# Nanobody mutations against limonene-1,2-epoxide hydrolase

The target, limonene-1,2-epoxide hydrolase from Actinomycetota: MASASDNEQLVRDMLSAWERRDSRFILEHLTEDAVYHAVPLRPVIGKAALTPWVTSFEDVAPGRLEVRNQVAGGDVVMNERTDHITIEGTEVSLAICAVFEIEEGRIRAWREYFDLAGLRASLP

The starting nanobody, numbered sequentially along the chain: EVQLVESGGGLVQAGESLRLSCAASGSLDSIDFMGWYRQPPGKQREGVAAILFGITEGYAESVKGRFAISKANAKNTVYLQMNSLRPEDTAVYYCKVIEGANVYWGQGTQVTVSS

Computed backbone of the complex, before any changes:
């Protein structure tokens, strides 16, 4: 119970850090073997591969993340989001379901599920 | 291995536009990050615009609404359209890509905006 509550807060803090472009916080809360996977795309495996990617966010805004629902159980947190992003010059609202696997206060896996094909078909 | 060649810089008047190009060797579909950075005179390099995971655009606040990043997958090329240029946009502009843990930079192209 305390572990699930801590994990839920970690994910909220991580999303906030993402919006603030706080690369130091993000990297401190990833395990060395962390995997980020936008599931329709190729995963980024390991903190070494993630580091240059995350630090490249410091000057550019990645969009606004609107959490609709979040649940936690054990070392897993799941949320449903609407992400407000720009794709091919068009501002869109992207529905995402995400899963976070947490190990000792750090994210080991971050998976994001969304309909990329539908999104691309709807663009002008 | 990715090699980057930038072009399109020059001298322009405030309010005018420029379009920068960065031609990349290798497949754009395998690149996780493409971005434009700039180094103003006497300052550190700073981010300008990026395409994340080949789909999501991000911008620095100072350029949002004026600059647009895009890519042409068939040409392995990323672009920066710079509109309503201001003297403070004067800088060397660099293209950056990331493939896995590898970071690649272009040689830079000078943009000078006179008042």
């Amino acid at each position: 119970m305390a572990s699930a509550s801590d994990n839920e807060q970690l994910v909220r803090d991580m999303l906030s850090a993402w919006e603030r472009r706080d690369s130091r916080f993000i990297l401190e809360h990833l395990t060395e073997d962390a995997v980020y996977h936008a599931v329709p795309l190729r995963p980024v495996i390991g903190k070494a591969a993630l580091t240059p990617w995350v630090t490249s966010f410091e000057d550019v805004a990645p969009g606004r993340l609107e959490v609709r629902n979040q649940v936690a159980g054990g070392d897993v947190v799941m949320n449903e989001r609407t992400d407000h992003i720009t794709i091919e010059g068009t501002e869109v609202s992207l529905a995402i379901c995400a899963v976070f696997e947490i190990e000792e206060g750090r994210i080991r896996a971050w998976r994001e599920y969304f309909d990329l094909a539908g999104l691309r078909a709807s663009l002008p | 291995e990715v090699q980057l060649v930038e072009s399109g810089g020059g001298l322009v008047q405030a309010g005018e536009s420029l379009r920068l190009s960065c031609a990349a060797s290798g497949s754009l579909d395998s690149i996780d990050f493409m971005g434009w950075y700039r180094q103003p005179p006497g300052k550190q390099r700073e981010g300008v615009a990026a395409i994340l995971f080949g789909i999501t655009e991000g911008y620095a606040e100072s350029v949002k609404g004026r600059f647009a990043i895009s890519k042409a997958n068939a040409k392995n090329t990323v672009y920066l359209q710079m509109n309503s240029l201001r003297p403070e946009d004067t800088a060397v502009y660099y293209c950056k890509v990331i493939e896995g843990a590898n970071v690649y930079w272009g040689q830079g192209t000078q943009v000078t905006v006179s008042s």

Every structure and binding effect described here is computed, not measured.

## I to M at position 55, E to Y at position 57

Are these mutations in the binder's CDR2 a good idea or a bad idea for binding? Bad idea: predicted affinity falls sharply, so the starting nanobody remains the baseline.

Position 55 trades the target's L41 and L116 for I87 and F114. Tyrosine at 57 keeps a backbone hydrogen bond with target T86 but loses glutamate's bonds to the backbone of E88 and G89. Binder Y59 also loses its backbone bond with target A61. Either mutation could be responsible.

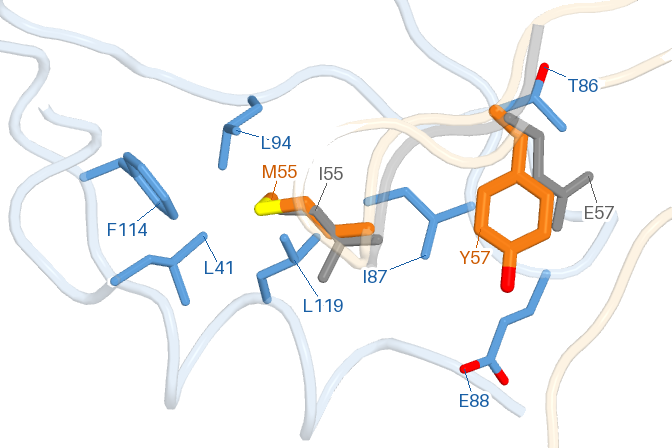
I to M at position 55 and E to Y at position 57 near target L41, T86, I87, E88 and F114, with old side chains gray, new ones orange and target residues blue. The close-ups each come from a single predicted structure, whose polar contacts are dashed; only those that persist from model to model count as bonds in the text.

## A to P at position 101

Claim: proline at this CDR3 position makes a better binder than the baseline. Agree or disagree? Disagree; the prediction is about equal, and alanine stays.

Alanine only grazes the target's A48, A49 and P52. Proline rests against A49, a small nonpolar contact that apparently adds little.

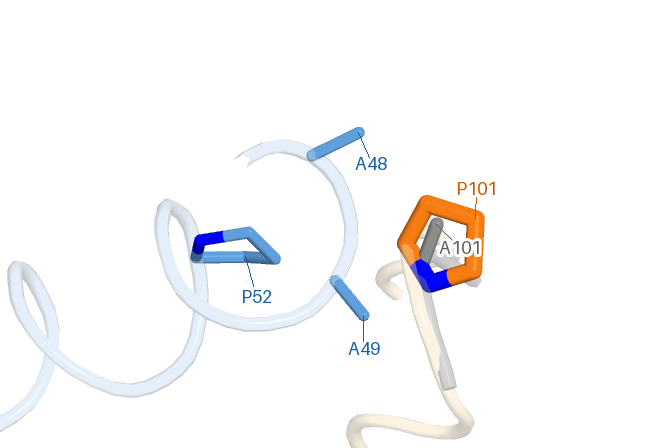
A to P at position 101, beside target A48, A49 and P52.

## D to M at position 32, Y to L at position 59

Should this pair go into affinity maturation? No; it is predicted to undermine binding.

In CDR1, the binder's D32 forms a salt bridge with target R42 and a backbone hydrogen bond to W53. Uncharged methionine loses both, lying against V44 and W53. In CDR2, position 59 loses its backbone bond with target A61. These polar losses plausibly hurt, though their shares are unknown.

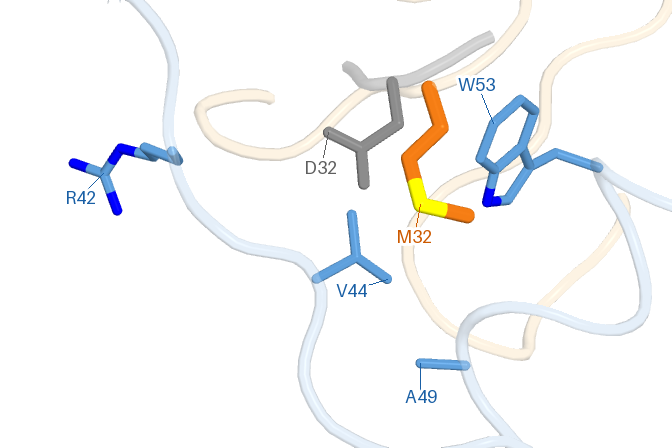
D to M at position 32, near target R42, V44 and W53.

## F to L at position 53, V to E at position 103

With these mutations, is binding tightened or loosened? Tightened, by the look of the prediction, and both enter the baseline.

In CDR2, leucine keeps phenylalanine's hydrophobic contacts with target Y36, L41 and W53 but gives up V44. In CDR3, valine lies against target P52, whereas glutamate only brushes P52 and S56. The contacts do not explain the gain, and neither mutation can be credited alone.

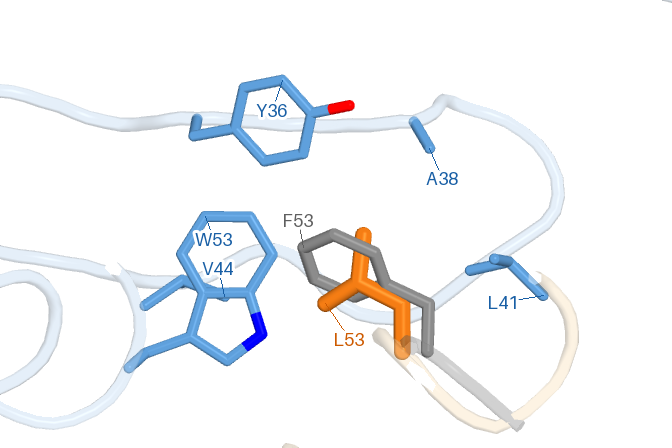
F to L at position 53, among target Y36, L41, V44 and W53.

## S to N at position 30

Is asparagine here in CDR1 a good idea or a bad idea? Neither, really. Predicted binding holds steady, and serine stays.

Serine hydrogen-bonds to the target's R42 through its backbone. Asparagine also bonds to R42 and leans against it, apparently an even exchange.

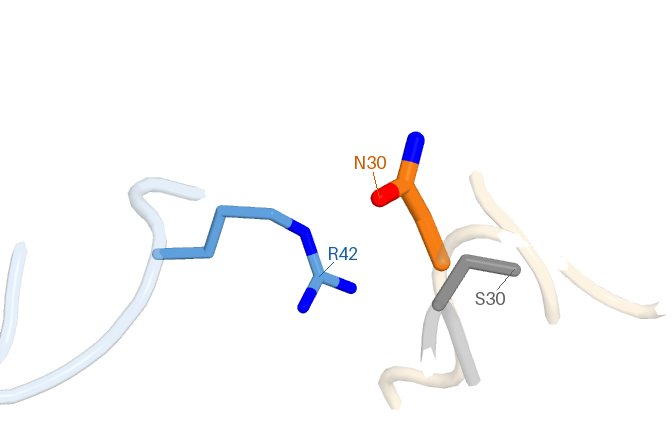
S to N at position 30, beside target R42.

## D to E at position 29, I to V at position 98

Claim: this design beats the baseline. Agree or disagree? Disagree; modelled binding is about equal, and the baseline stands.

In CDR1, position 29 goes from grazing target R42 to having no lasting contact, and binder S30 loses its bond to R42. In CDR3, valine preserves isoleucine's contact with target P52, suggesting that either branched hydrophobic residue can serve.

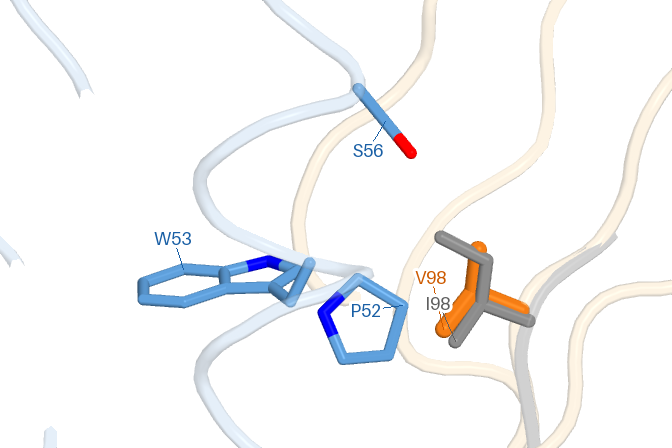
I to V at position 98, near target P52, W53 and S56.

## E to L at position 57, G to R at position 100

Do these mutations belong in affinity maturation? No; they are predicted to undermine binding severely.

The design yields no reliable bound arrangement, so its contacts cannot be read. Leucine cannot make side-chain hydrogen bonds to the target's 88–89 loop, while arginine adds bulk and charge where CDR3 skims target A49 and P52. Either could be disruptive.

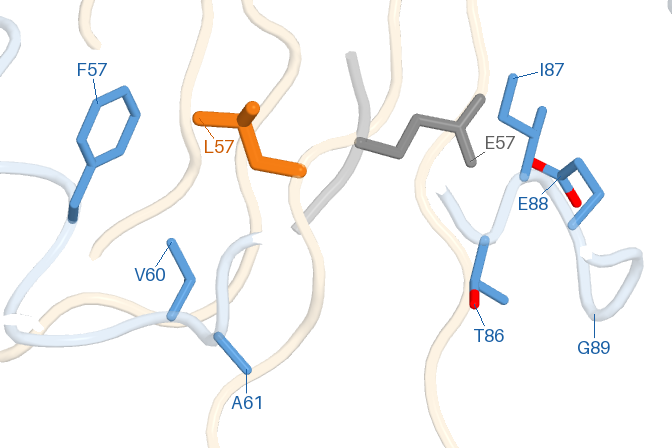
E to L at position 57, near target T86, I87, E88 and G89.

## L to V at position 53, I to W at position 55

Does this CDR2 pair tighten or loosen binding? It loosens it greatly in the prediction, and is dropped.

Tryptophan extends from the target's L41 across I85, I87, L94, F114 and L116. The shorter valine, however, loses leucine's hold on target Y36, L41 and W53, and binder S30 and D32 lose backbone bonds. Broader contact at one position does not guarantee a better fit overall.

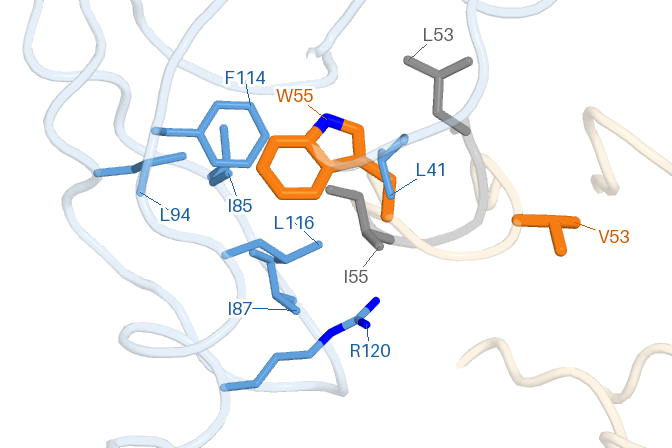
L to V at position 53 and I to W at position 55, near target L41, I85, I87, F114 and L116.

## F to T at position 33

Is threonine at this CDR1 position a good idea or a bad idea? Good idea: predicted affinity rises, and T33 joins the baseline.

Phenylalanine lies against target S56, whereas threonine meets target F57. The binder's A50 and framework Y37 now also press on F57, and Y37 hydrogen-bonds to its backbone, although binder L52 loses touch with it. The smaller side chain probably makes room for the target's aromatic ring.

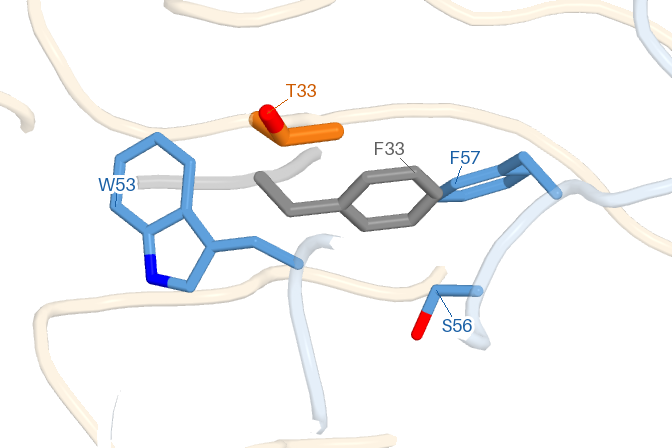
F to T at position 33, beside target W53, S56 and F57.

## T to L at position 33, G to A at position 58

Claim: this design outdoes the baseline. Agree or disagree? Disagree; it is predicted to bind worse and is set aside.

Leucine contacts target W53 instead of F57, and the binder's Y37 and A50 lose F57 too. In CDR2, alanine touches target V60 and P62, where glycine only skims V60 and A61. Undoing the fit around F57 is the likelier cost, though the pair does not isolate it.

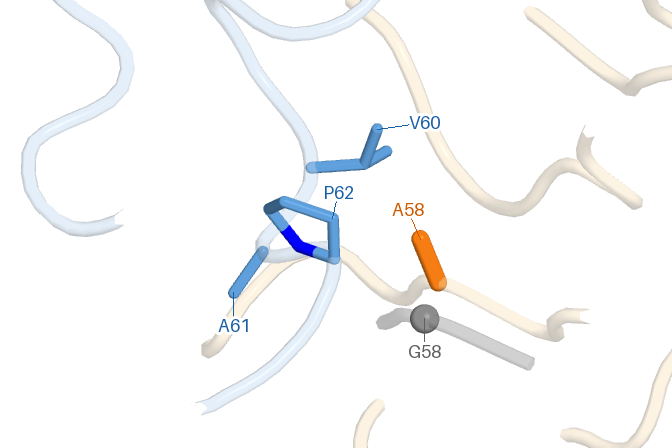
G to A at position 58, near target V60, A61 and P62.

## A to P at position 101, with T33 present

Should proline go into affinity maturation on this baseline? It is optional; predicted binding seems unaffected, and alanine stays.

Both residues rest on the target's A49, so the ring offers no new partner.

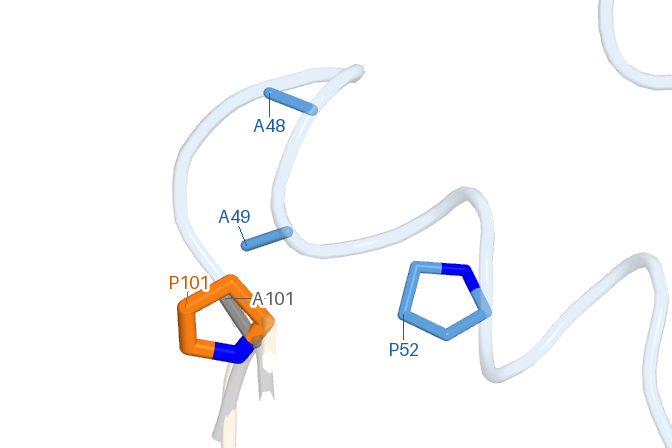
A to P at position 101, with target A48, A49 and P52.

## T to F at position 56

With phenylalanine here in CDR2, is binding tightened or loosened? Loosened, the prediction suggests, so threonine stays.

Threonine touches target I85, and phenylalanine adds L41 and I87. Meanwhile, in CDR3, binder K96 loses target F57 and binder A101 loses target A49. The bulky ring may shift the nanobody at CDR3's expense.

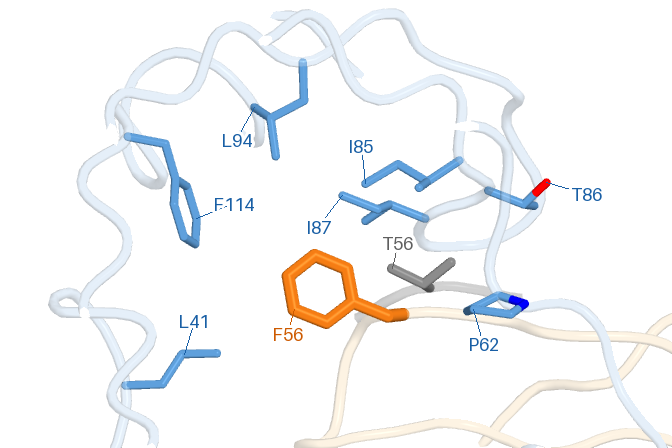
T to F at position 56, near target L41, I85 and I87.

## I to K at position 98

Is lysine here a good idea or a bad idea? Bad idea: computed affinity drops steeply, and isoleucine stays.

Isoleucine nestles against the target's P52, W53 and S56, while lysine keeps only P52. Binder A101 and E103 also lose their contacts with that helix. A flexible, charged side chain probably suits this largely nonpolar surface poorly.

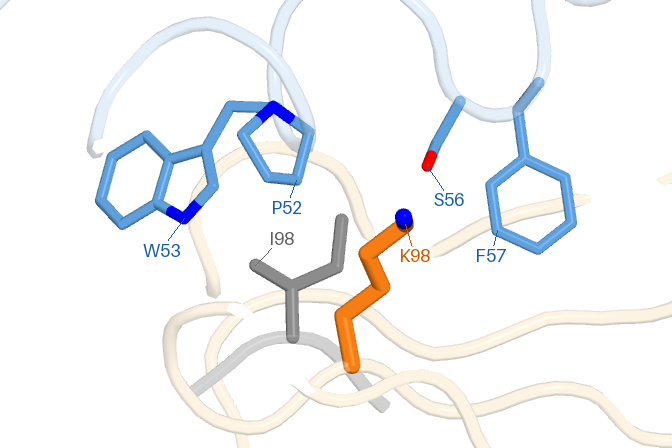
I to K at position 98, beside target P52, W53 and S56.

## I to L at position 55, G to A at position 58

Claim: this pair improves on the baseline. Agree or disagree? Disagree; predicted binding is about equal, and neither is kept.

Isoleucine spans the target's L41, I87, F114 and L116; leucine retains I87 and F114. Alanine settles against target V60. Its apparent harmlessness here points further toward leucine at 33 as the earlier problem.

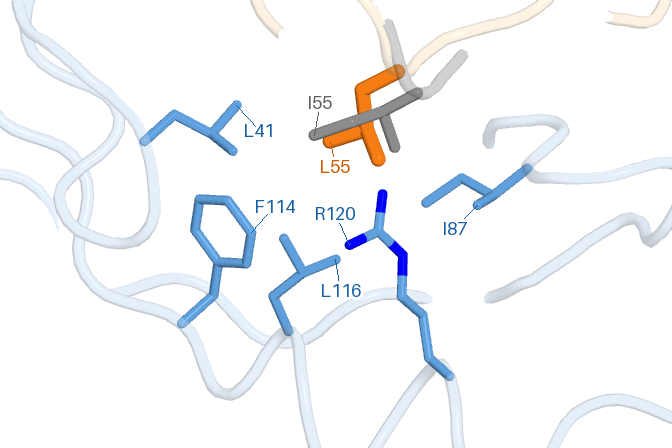
I to L at position 55, among target L41, I87, F114 and L116.

## I to L at position 55

Should this mutation alone go into affinity maturation? Optional again; modelled binding seems unaffected, and the baseline keeps isoleucine.

Leucine gives up target L41 but holds I87, F114 and L116. This hydrophobic patch seems to accept either similarly sized side chain.

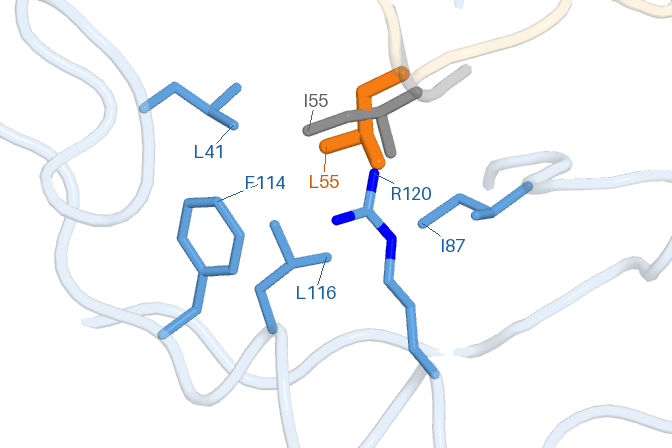
I to L at position 55, with target L41, I87, F114 and L116.

## G to R at position 35

Does arginine at this CDR1 position tighten or loosen binding? It loosens it markedly in the prediction, so glycine stays.

Glycine lies just within reach of target F57. Arginine gains a salt bridge with target D59 and a hydrogen bond to the backbone of S56, but binder T33 and Y37 lose F57. The long side chain probably crowds that ring's space, at a cost its new bonds cannot repay.

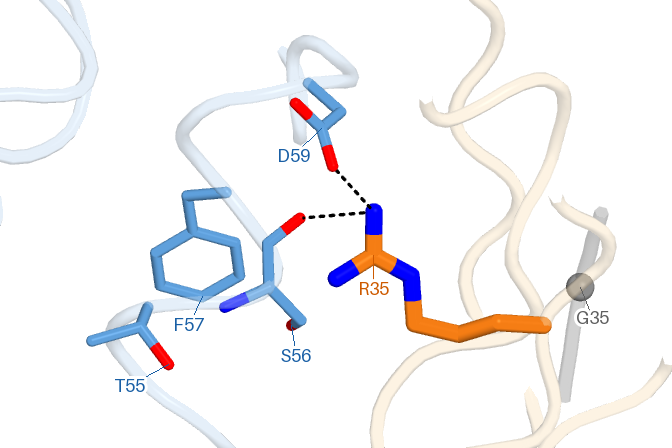
G to R at position 35, near target S56, F57 and D59.

## E to Y at position 57, I to V at position 98

Are these mutations a good idea or a bad idea? Bad idea; predicted binding drops, and the baseline stands.

Tyrosine adds contact with target I87 but again forfeits the bonds to the backbone of E88 and G89. Valine keeps target P52 and W53 but loses S56. Since valine was tolerated in an earlier pair, suspicion falls mainly on replacing glutamate.

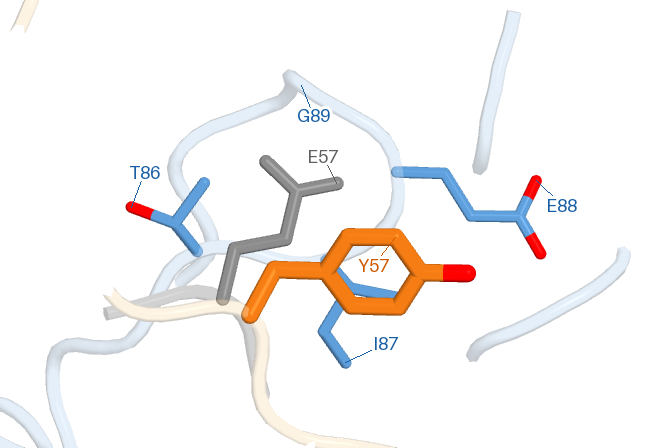
E to Y at position 57, beside target T86, I87, E88 and G89.

## I to Y at position 55, G to L at position 58

Claim: this design binds better than the baseline. Agree or disagree? Disagree; it is predicted to bind worse and is not kept.

Tyrosine keeps the target's L41, I87 and F114 but loses L116. Leucine reaches target V60 and P62, while binder L52 loses P62. Added bulk at either position may unsettle CDR2.

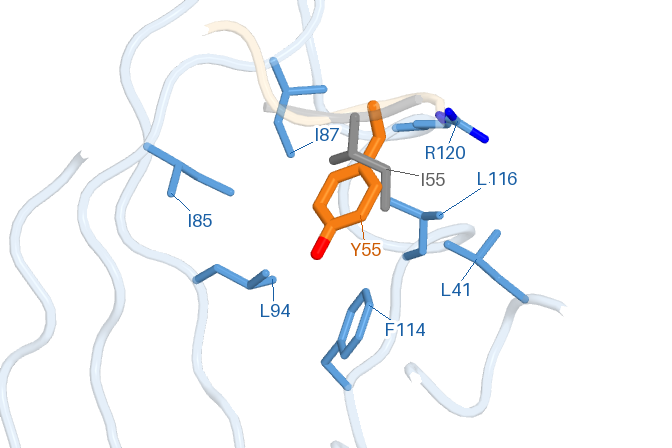
I to Y at position 55, among target L41, I87, F114 and L116.

## What this target wants from a binder

The best design carries F to T at position 33, F to L at position 53 and V to E at position 103. It is predicted to bind far better than the starting nanobody, with a confidently modelled interface.

Its sequence: EVQLVESGGGLVQAGESLRLSCAASGSLDSIDTMGWYRQPPGKQREGVAAILLGITEGYAESVKGRFAISKANAKNTVYLQMNSLRPEDTAVYYCKVIEGANEYWGQGTQVTVSS

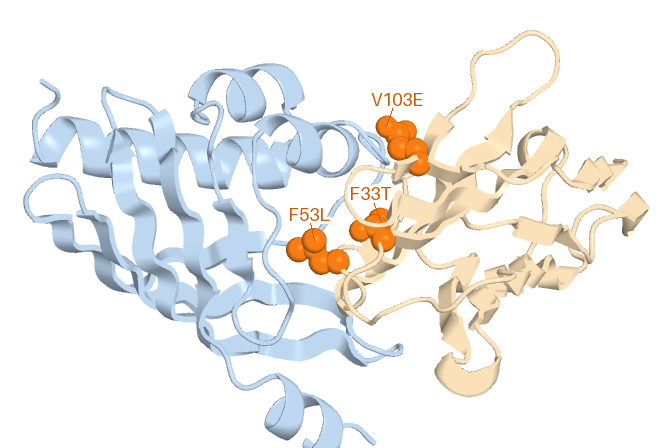
The final complex, with the target pale blue, the binder pale orange and side chains that differ from the start as orange spheres.

The predictions favor room for the target's F57: a small residue such as threonine at binder position 33 and glycine at 35, with binder Y37, A50 and K96 gathered around the ring.

In CDR2, they favor moderate hydrophobic side chains: leucine at 53 against target Y36 and W53, and isoleucine or leucine at 55 against I87, F114 and L116. Threonine suits position 56, and glutamate at 57 bonds to the target's 88–89 loop. Every design replacing that glutamate fares worse, though each carries a second mutation. Backbone bonds from binder G47, E57 and Y59 to target D59, T86 and A61, respectively, also support the interface.

In CDR3, they favor a branched hydrophobic residue at 98 against target P52 and W53. Binder E103 is retained, but its benefit is never separated from that of L53. Positions 30 and 101 tolerate the substitutions tried.

The predictions argue against lysine at 98, arginine at 35 and aromatic bulk at 56, and more tentatively against aromatics at 55. Extra contacts, even a salt bridge, tend not to pay when they displace the existing fit.